The target was a plasmid stabilization system protein from Gloeobacter kilaueensis: MIIAPEALEDLETIYSGIAADNPAAAVAFVQDLTNQLEKLAVLGITGASREWVSPGLRAFPYRERCFYFRIDDDSFVLLRVLHGKQDVTSQFAE

The starting binder was a nanobody, numbered here sequentially along its chain: QVQLQESGGGLVQAGGSLRLSCVASGRSISDYSMVWFRQAPGKERKFVAAIFLGRIFYAESVKGRFTISRDNAKNTVHLQMNSLKPEDTAVYYCHSFRIFSSEQYWGKGTQVTVSS

The predicted pose of the binder on its target:
């Protein structure tokens, strides 16, 4: 599994946004997100296509978040971890 | 298995300084996220400072006064606390965890008491 710098920032923001008020919940949630990502990579789950947003883009919704990734050769590449209500087009149009 | 031990707490006058240490044993914590929490009497445990994925975060109430740092060679995390105030009085806990894991560990805490 490869994690893009932007996806690391997304995870840091998720952690810090919860940890100020509930540190145990922040750890549990971030660990759950990353364990689910590892399952996707290990099981070869390809999610749903978002090809019209960016070539090769895949999406998998999980717990009010959406994982955005692509599969390069046999590598799972995590690109973003966004809130499920965010407009994905604006996030990849940067 | 990781075990965390805090030290460096004590009694200090307002405006003073203390340096807390959290020593880990069992394995290297160089790739762990490391966090300081504090709990005042009768209150919930509150976030103080963190090293998360190589980035540093502070609670607003301690910014500019506290500094978190890591010494990987000594398997230790520090909290330098300057310009201490009575409201900083609490038990300070060291916490570590890893992403892509269920691993998390807590120290037993060290008491910090700031007298006015």
């Amino acid at each position: 599994m490869i994690i893009a710098p932007e996806a690391l920032e997304d995870l840091e923001t998720i952690y810090s946004g919860i940890a100020a008020d509930n540190p145990a919940a922040a750890v549990a949630f971030v660990q759950d997100l990353t364990n689910q990502l590892e399952k996707l990579a290990v099981l070869g789950i390809t999610g749903a296509s978002r090809e019209w947003v960016s070539p090769g883009l895949r999406a998998f919704p999980y717990r009010e978040r959406c994982f955005y990734f692509r599969i390069d050769d046999d590598s799972f590449v995590l690109l973003r971890v966004l809130h499920g209500k965010q407009d994905v087009t604006s996030q990849f149009a940067e | 298995q990781v075990q965390l031990q805090e030290s460096g707490g004590g009694l200090v006058q307002a405006g003073g300084s203390l340096r807390l240490s959290c020593v880990a044993s069992g394995r290297s914590i160089s790739d762990y996220s490391m966090v300081w929490f504090r709990q005042a009497p009768g209150k919930e445990r509150k976030f103080v400072a963190a090293i998360f994925l190589g980035r540093i975060f502070y609670a607003e109430s301690v910014k500019g006064r506290f500094t978190i740092s890591r010494d990987n060679a000594k398997n230790t995390v520090h909290l330098q606390m300057n310009s201490l105030k009575p409201e900083d009085t609490a038990v300070y806990y060291c916490h570590s965890f890893r992403i892509f894991s269920s691993e998390q560990y807590w120290g037993k805490g060290t008491q910090v008491t700031v007298s006015s």

The site was largely helical. The binder's CDR2 lay against target residues L11, E12, Y15, S16 and V30, with binder R55 forming salt bridges to target E9 and E12. CDR3 covered target Y15, V27 and T34, reached M1 and I3 in the N-terminal loop, and made backbone hydrogen bonds to Q31, T34 and N35. Framework residue F37 rested on target P23.

All structures and effects described here came from computational prediction and assessment of the interface, not from experiment. Each mutant was compared with the parent sequence, the best design up to that point.

## Mutant 1

The mutations were F to L at position 57, in CDR2, and Q to E at position 104, in CDR3. F57 had rested on target S16, while Q104 grazed V27 and Q31. The pair was predicted to be advantageous and became the parent sequence. L57 reached target Y15 as well as S16, perhaps fitting the helix better than a rigid ring. E104 made no steady contact, though a contribution could not be excluded.

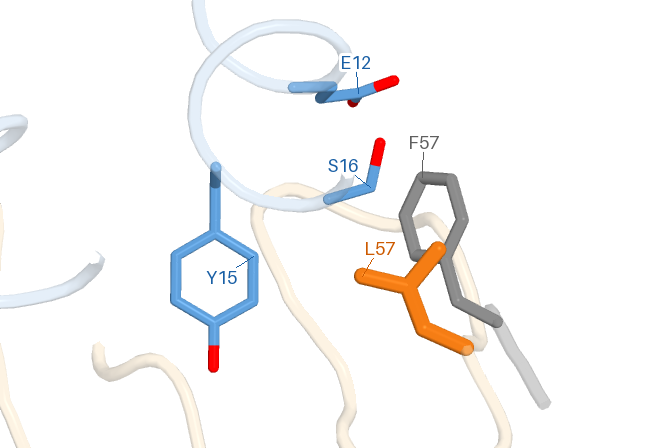
F to L at position 57 beside target E12, Y15 and S16, with the old side chain gray, the new one orange and target residues blue. Only one of the repeated predictions is pictured each time, with dashes for its possible hydrogen bonds; only those that persist from model to model count as bonds in the text.

## Mutant 2

This mutant combined S to N at position 33, F to L at 97 and E to Q at 104. Only F97, in CDR3, had steadily touched the target, at Y15 and V27. The combination was predicted to be severely damaging. No reliable pose emerged; reshaping the hydrophobic contact at 97 was one possible cause.

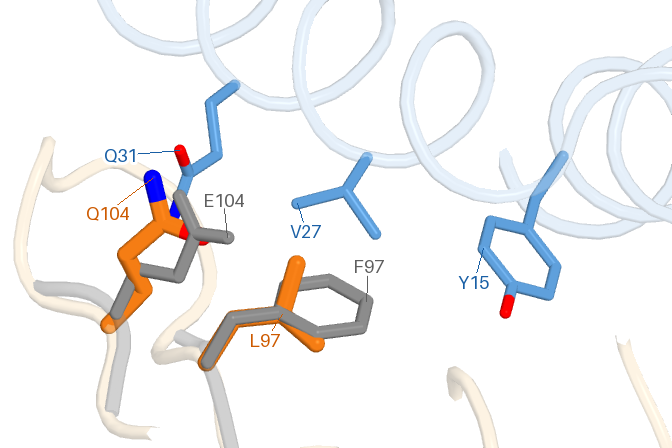
F to L at 97 and E to Q at 104, placed on the earlier pose near target Y15, V27 and Q31.

## Mutant 3

Next came L to A at position 57 and S to P at 101. L57 had lain against target Y15 and S16, and the S101 backbone had hydrogen-bonded to N35. Predicted to be highly damaging, the mutant could not be docked with confidence. Alanine offers little packing surface, and proline restricts the backbone and lacks an amide hydrogen, so either could have been responsible.

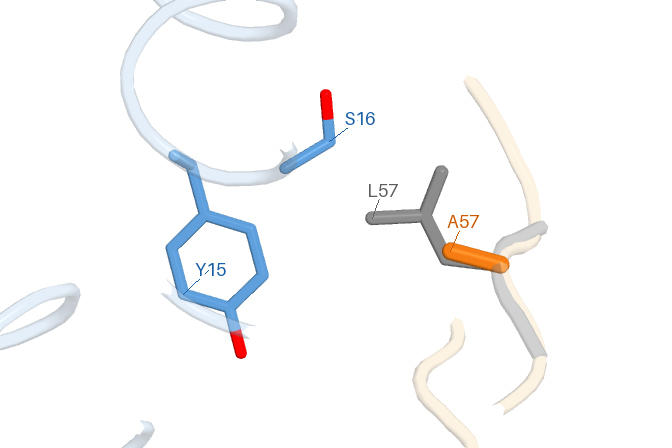
L to A at 57, placed on the earlier pose near target Y15 and S16.

## Mutant 4

R to K at position 55 accompanied I to H at 99. R55 had formed a salt bridge with target E12, and I99 had leaned on T34. These mutations were predicted to be very damaging, leaving no dependable pose. Lysine keeps the charge without arginine's hydrogen-bonding geometry, and histidine is more polar than isoleucine; either difference might have mattered.

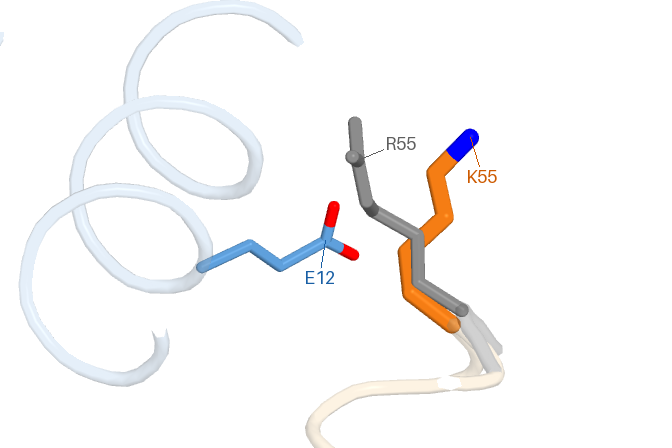
R to K at 55, placed on the earlier pose near target E12.

## Mutant 5

Here the changes were F to Y at position 52 and I to V at 99. F52, in CDR2, had sat among target L11, E12, Y15 and V30, and I99 against T34. Though conservative, the pair was predicted to be severely damaging. The pose was uncertain, possibly because tyrosine brought a hydroxyl into a mostly nonpolar patch.

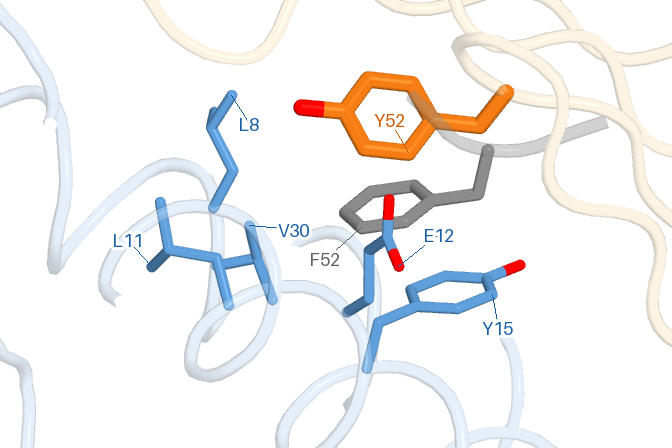
F to Y at 52, placed on the earlier pose near target L8, L11, E12, Y15 and V30.

## Mutant 6

F to N at position 97 was paired with I to V at 99, altering the contacts with target Y15 and V27 and with T34, respectively. The effect was predicted to be strongly damaging. No convincing complex formed in the model, plausibly because a small amide could not cover the hydrophobic surface under F97.

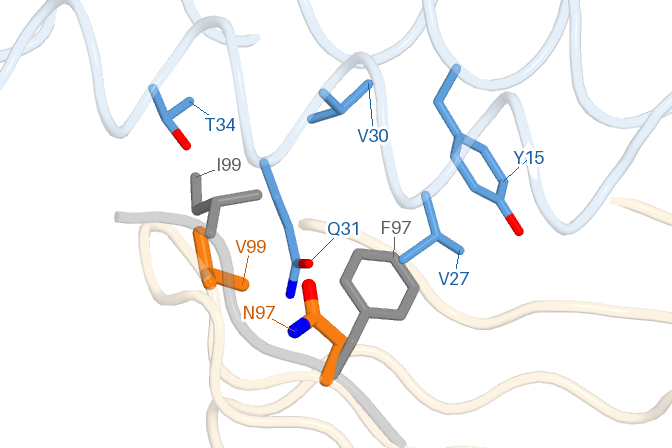
F to N at 97 and I to V at 99, placed on the earlier pose near target Y15, V27, V30, Q31 and T34.

## Mutant 7

CDR3 received H to Q at position 95, I to V at 99 and S to D at 101. H95 had brushed target V27, I99 had met T34, and the S101 backbone had bonded to N35. Together they were predicted to be highly damaging. Without a trustworthy pose, the contacts offered no explanation.

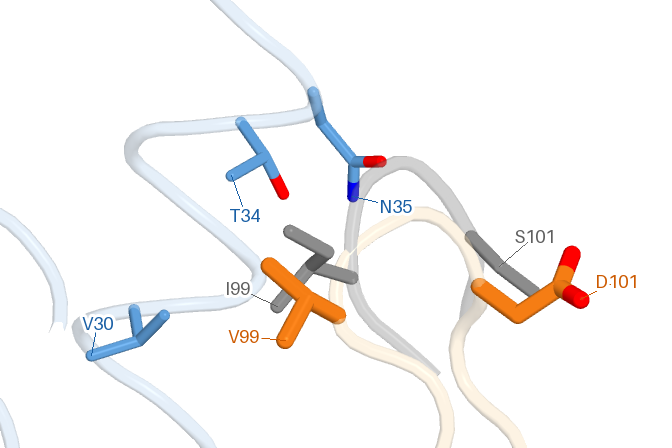
I to V at 99 and S to D at 101, with target V30, T34 and N35.

## Mutant 8

V to F at position 35, in CDR1, came with F to H at 97. V35 had only skimmed target Y15, whereas F97 lay against Y15 and V27. This mutant was predicted to be very damaging and had no reliable pose. Crowding at 35 or added polarity at 97 could have been the reason.

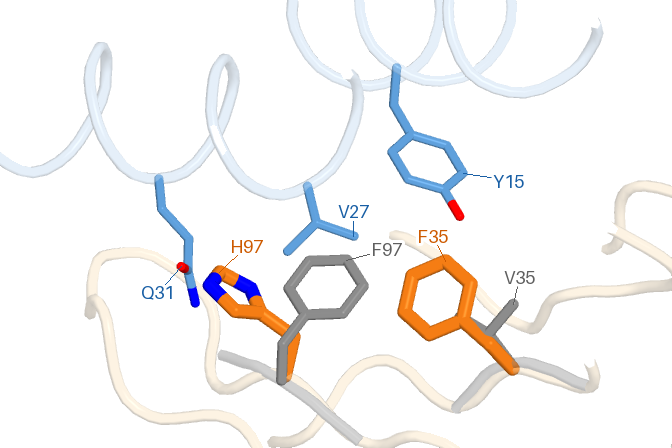
F to H at 97 and V to F at 35, placed on the earlier pose near target Y15, V27 and Q31.

## Mutant 9

R to N at position 55 replaced the salt-bridge partner of target E12, and I to V at 99 shortened the side chain on T34. The pair was predicted to be damaging. N55 still met E12, through a neutral hydrogen bond, and V99 kept T34, but binder F47 lost target A19. The missing charge may have been the cost. Valine at 99 evidently did not always abolish the pose.

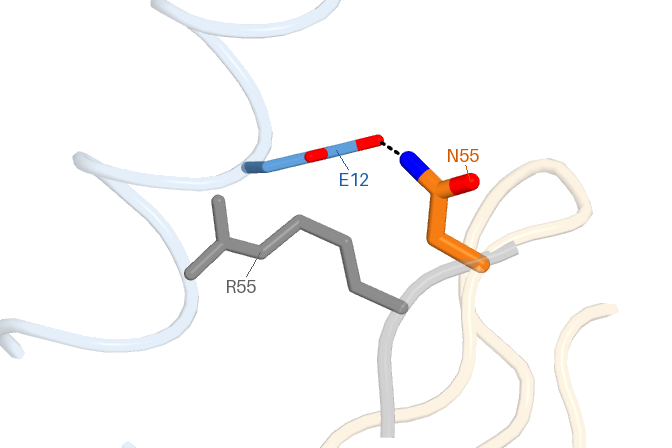
R to N at 55, with target E12.

## Mutant 10

Both mutations fell in CDR2: F to G at position 52 and L to R at 57. F52 had contacted target L11, E12, Y15 and V30, and L57 had contacted Y15 and S16. The result was predicted to be severely damaging. The binder shifted, with R57 hydrogen-bonding to target S16 and G52 scarcely reaching E12, while binder R98 lost its backbone bond to Q31. The new contacts probably could not replace the ring's packing.

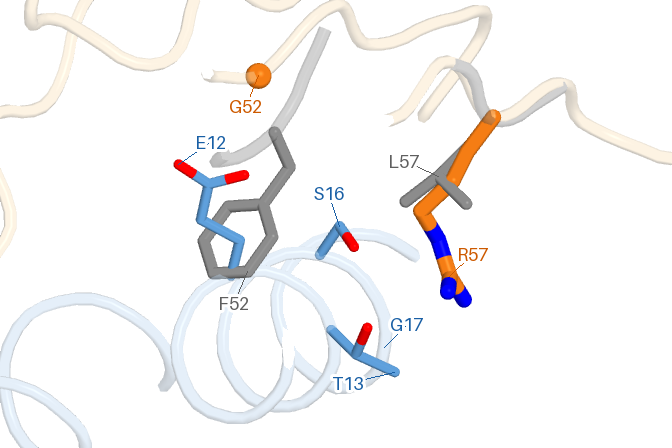
L to R at 57 and F to G at 52, with the old binder overlaid on the new pose near target E12, T13, S16 and G17.

## Mutant 11

S to N at position 33 was combined with L to D at 57. S33 had no steady partner, and L57 lay on target Y15 and S16. This combination was predicted to be advantageous and became the parent sequence.

The pose shifted. D57 hydrogen-bonded to target Y15 and packed against it and P23. Binder F47 moved from target A19 to A24, F52 exchanged L11 for V27, and L53 gained Y15, while F37 left P23. N33 still made no steady contact, so the likelier explanation was that a carboxylate suited the tyrosine and favored this new seating.

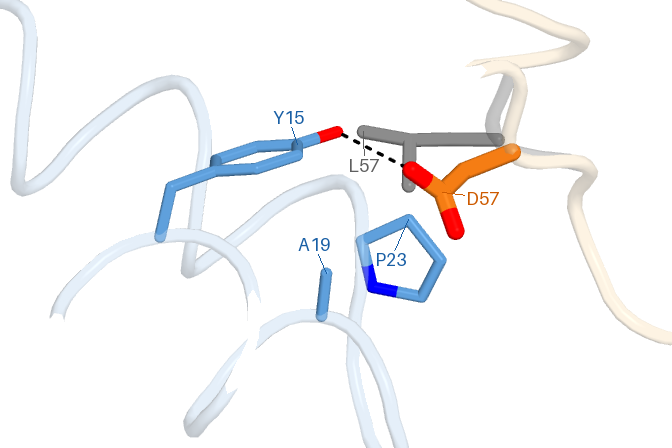
L to D at 57, with the old binder overlaid on the new pose near target Y15, A19 and P23.

## Mutant 12

CDR3 took S to R at position 102 and E to R at 104. The S102 backbone had hydrogen-bonded to target E38, and E104 had grazed Q31. The arginines were predicted to be strongly damaging. R104 packed against target Q31 and bonded to N35, but R102 hardly reached E38. Losing the backbone bond may have outweighed those gains.

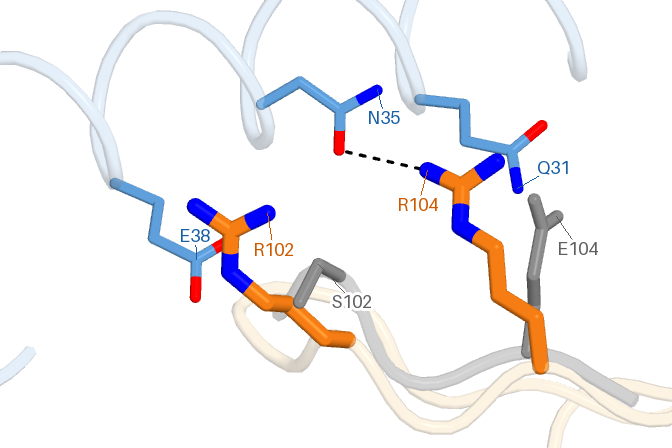
E to R at 104 and S to R at 102, with target Q31, N35 and E38.

## Mutant 13

The mutations were V to R at position 35, A to V at 50 and F to L at 52. V35 and A50 had brushed target V27, while F52 spanned Y15, V27 and V30. The trio was predicted to be damaging. V50 now packed on target V27 and R35 only grazed it, but L52 missed V30, suggesting that leucine was too small. Binder F100 also lost target L37 and its backbone bond to T34, which I99 took over.

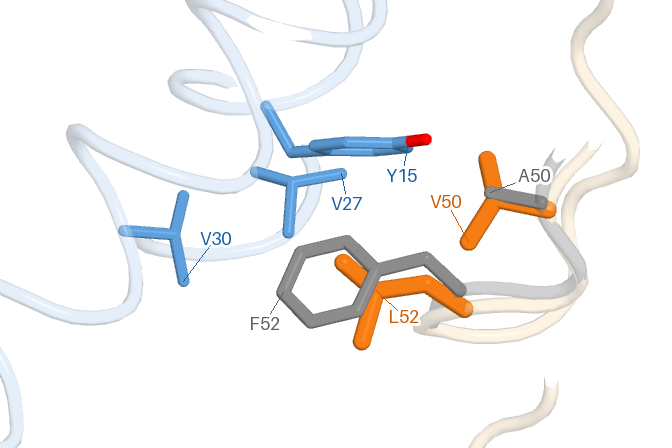
F to L at 52 and A to V at 50, with target Y15, V27 and V30.

## Mutant 14

D to F at position 57 came with I to L at 99 and E to Q at 104. D57 had bonded to target Y15 and touched P23, I99 had met T34, and E104 had skimmed Q31. These were predicted to be highly damaging. The pose shifted: L99 added target V30 and binder R55 regained its E12 salt bridge, but F52 lost V27, and L53 and R55 lost Y15. F57 touched Y15 without a hydrogen bond, which probably helped unseat CDR2.

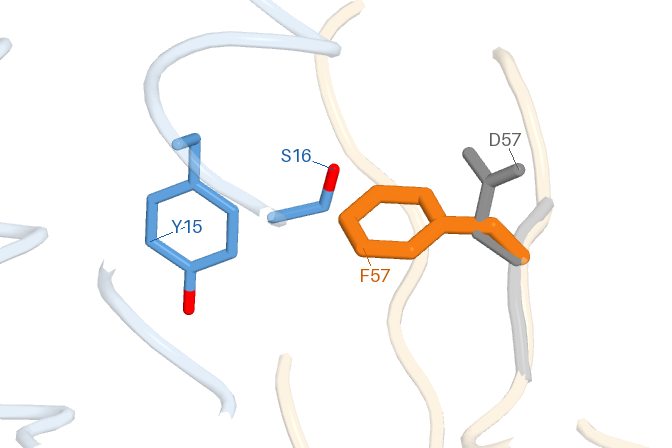
D to F at 57, with the old binder overlaid on the new pose near target Y15 and S16.

## Mutant 15

F to V at position 52 was joined by F to Y at 100. F52 had covered target Y15, V27 and V30; F100 had contacted M1, I3, L11, T34, L37 and L78, with a backbone bond to T34. The pair was predicted to be damaging. V52 kept only Y15, and Y100 only I3. Either loss could have contributed, and binder L53 and D57 also stopped packing on target Y15.

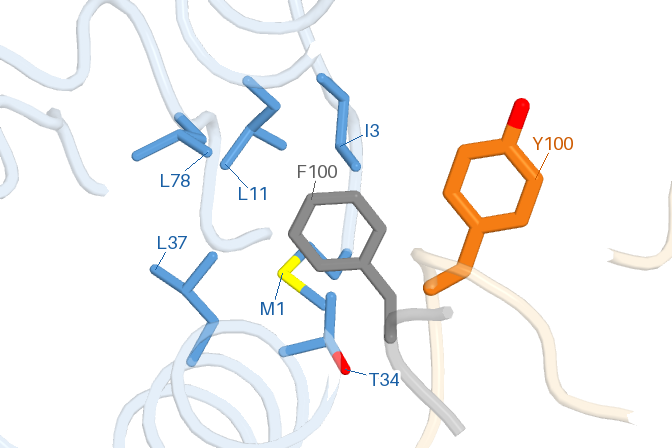
F to Y at 100, with target M1, I3, L11, T34, L37 and L78.

## Mutant 16

This mutant carried F to L at position 52 and I to Q at 99, where the old residues had touched target Y15, V27 and V30, and T34, respectively. A damaging effect was predicted. Q99 moved to target L8 and L11, and binder F97 lost V27. L52 again fell short of V30, supporting a need for phenylalanine's reach.

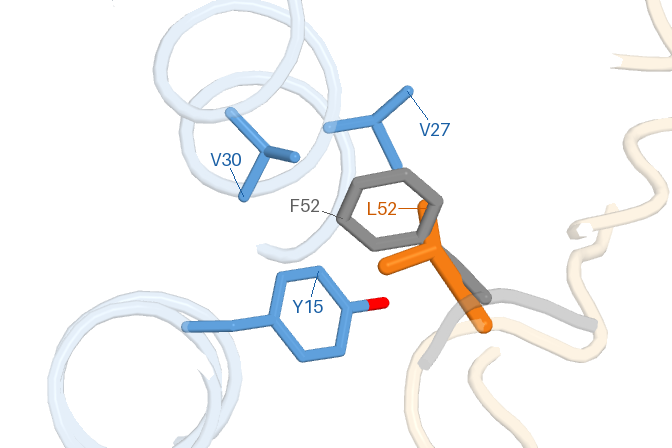
F to L at 52, with target Y15, V27 and V30.

## Mutant 17

The changes were L to F at position 53, F to I at 97 and F to K at 100. L53 had touched target E12 and Y15, F97 had touched V27 and Q31, and F100 had filled the patch around M1, I3, L11, T34, L37 and L78. The set was predicted to be advantageous and became the parent sequence.

F53 spread across target L8, L11, E12 and Y15. I97 kept only Q31, with binder F47 picking up V27, and K100 barely reached I3. The broader aromatic contact at 53 may have compensated for the losses, although no mutant isolated it.

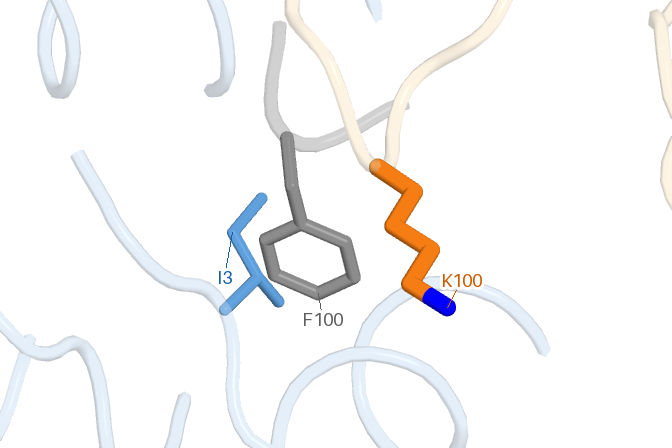
F to K at 100, with the old binder overlaid on the new pose near target I3.

## Mutant 18

A to Y at position 50 was paired with F to S at 52. A50 had grazed target Y15, and F52 had covered Y15, V27 and V30. The exchange was predicted to be severely damaging, and no credible pose remained. A ring at 50 apparently could not substitute for the one at 52.

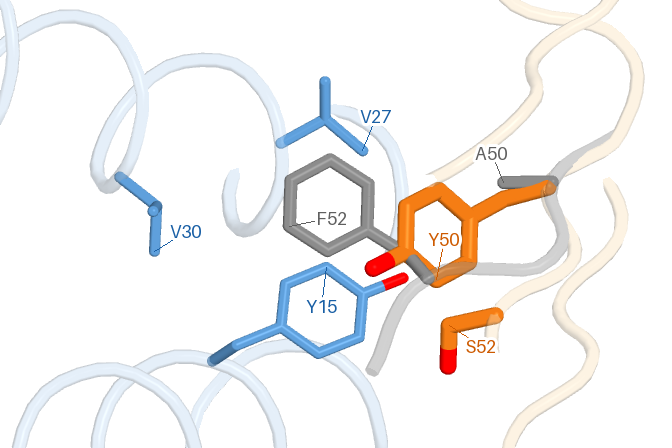
F to S at 52 and A to Y at 50, placed on the earlier pose near target Y15, V27 and V30.

## What the predictions favored

The best design was mutant 17: QVQLQESGGGLVQAGGSLRLSCVASGRSISDYNMVWFRQAPGKERKFVAAIFFGRIDYAESVKGRFTISRDNAKNTVHLQMNSLKPEDTAVYYCHSIRIKSSEEYWGKGTQVTVSS

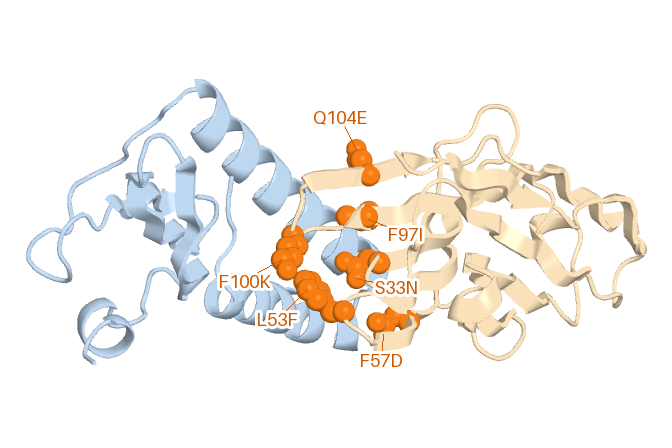
The whole final complex, with the target pale blue, the binder pale orange and side chains that differ from the start as orange spheres.

It carried N33, F53, D57, I97, K100 and E104, and was predicted to be far better than the start, with a confidently modelled interface.

The predictions favored a binder built around target Y15 and the nonpolar helical surface beside it. That meant phenylalanine at binder position 52 over Y15, V27 and V30, another at 53 reaching L8 and L11, and framework F47 on P23, A24 and V27. A short hydrogen-bond acceptor, D57, suited Y15, while R55 lay against Y15 and S16. From CDR3, aliphatic I97 and I99 met target Q31 and L8, and E104 hydrogen-bonded to Q31. Neither the original E12 salt bridge nor a ring at 100 was needed in the final model.

Every mutant that replaced F52 or I99 was predicted to be damaging, as were those with polar residues at 97, bulky ones at 35, proline or aspartate at 101, or arginines at 102 and 104. Because mutations always came in groups, these were patterns to avoid rather than proven effects of single residues.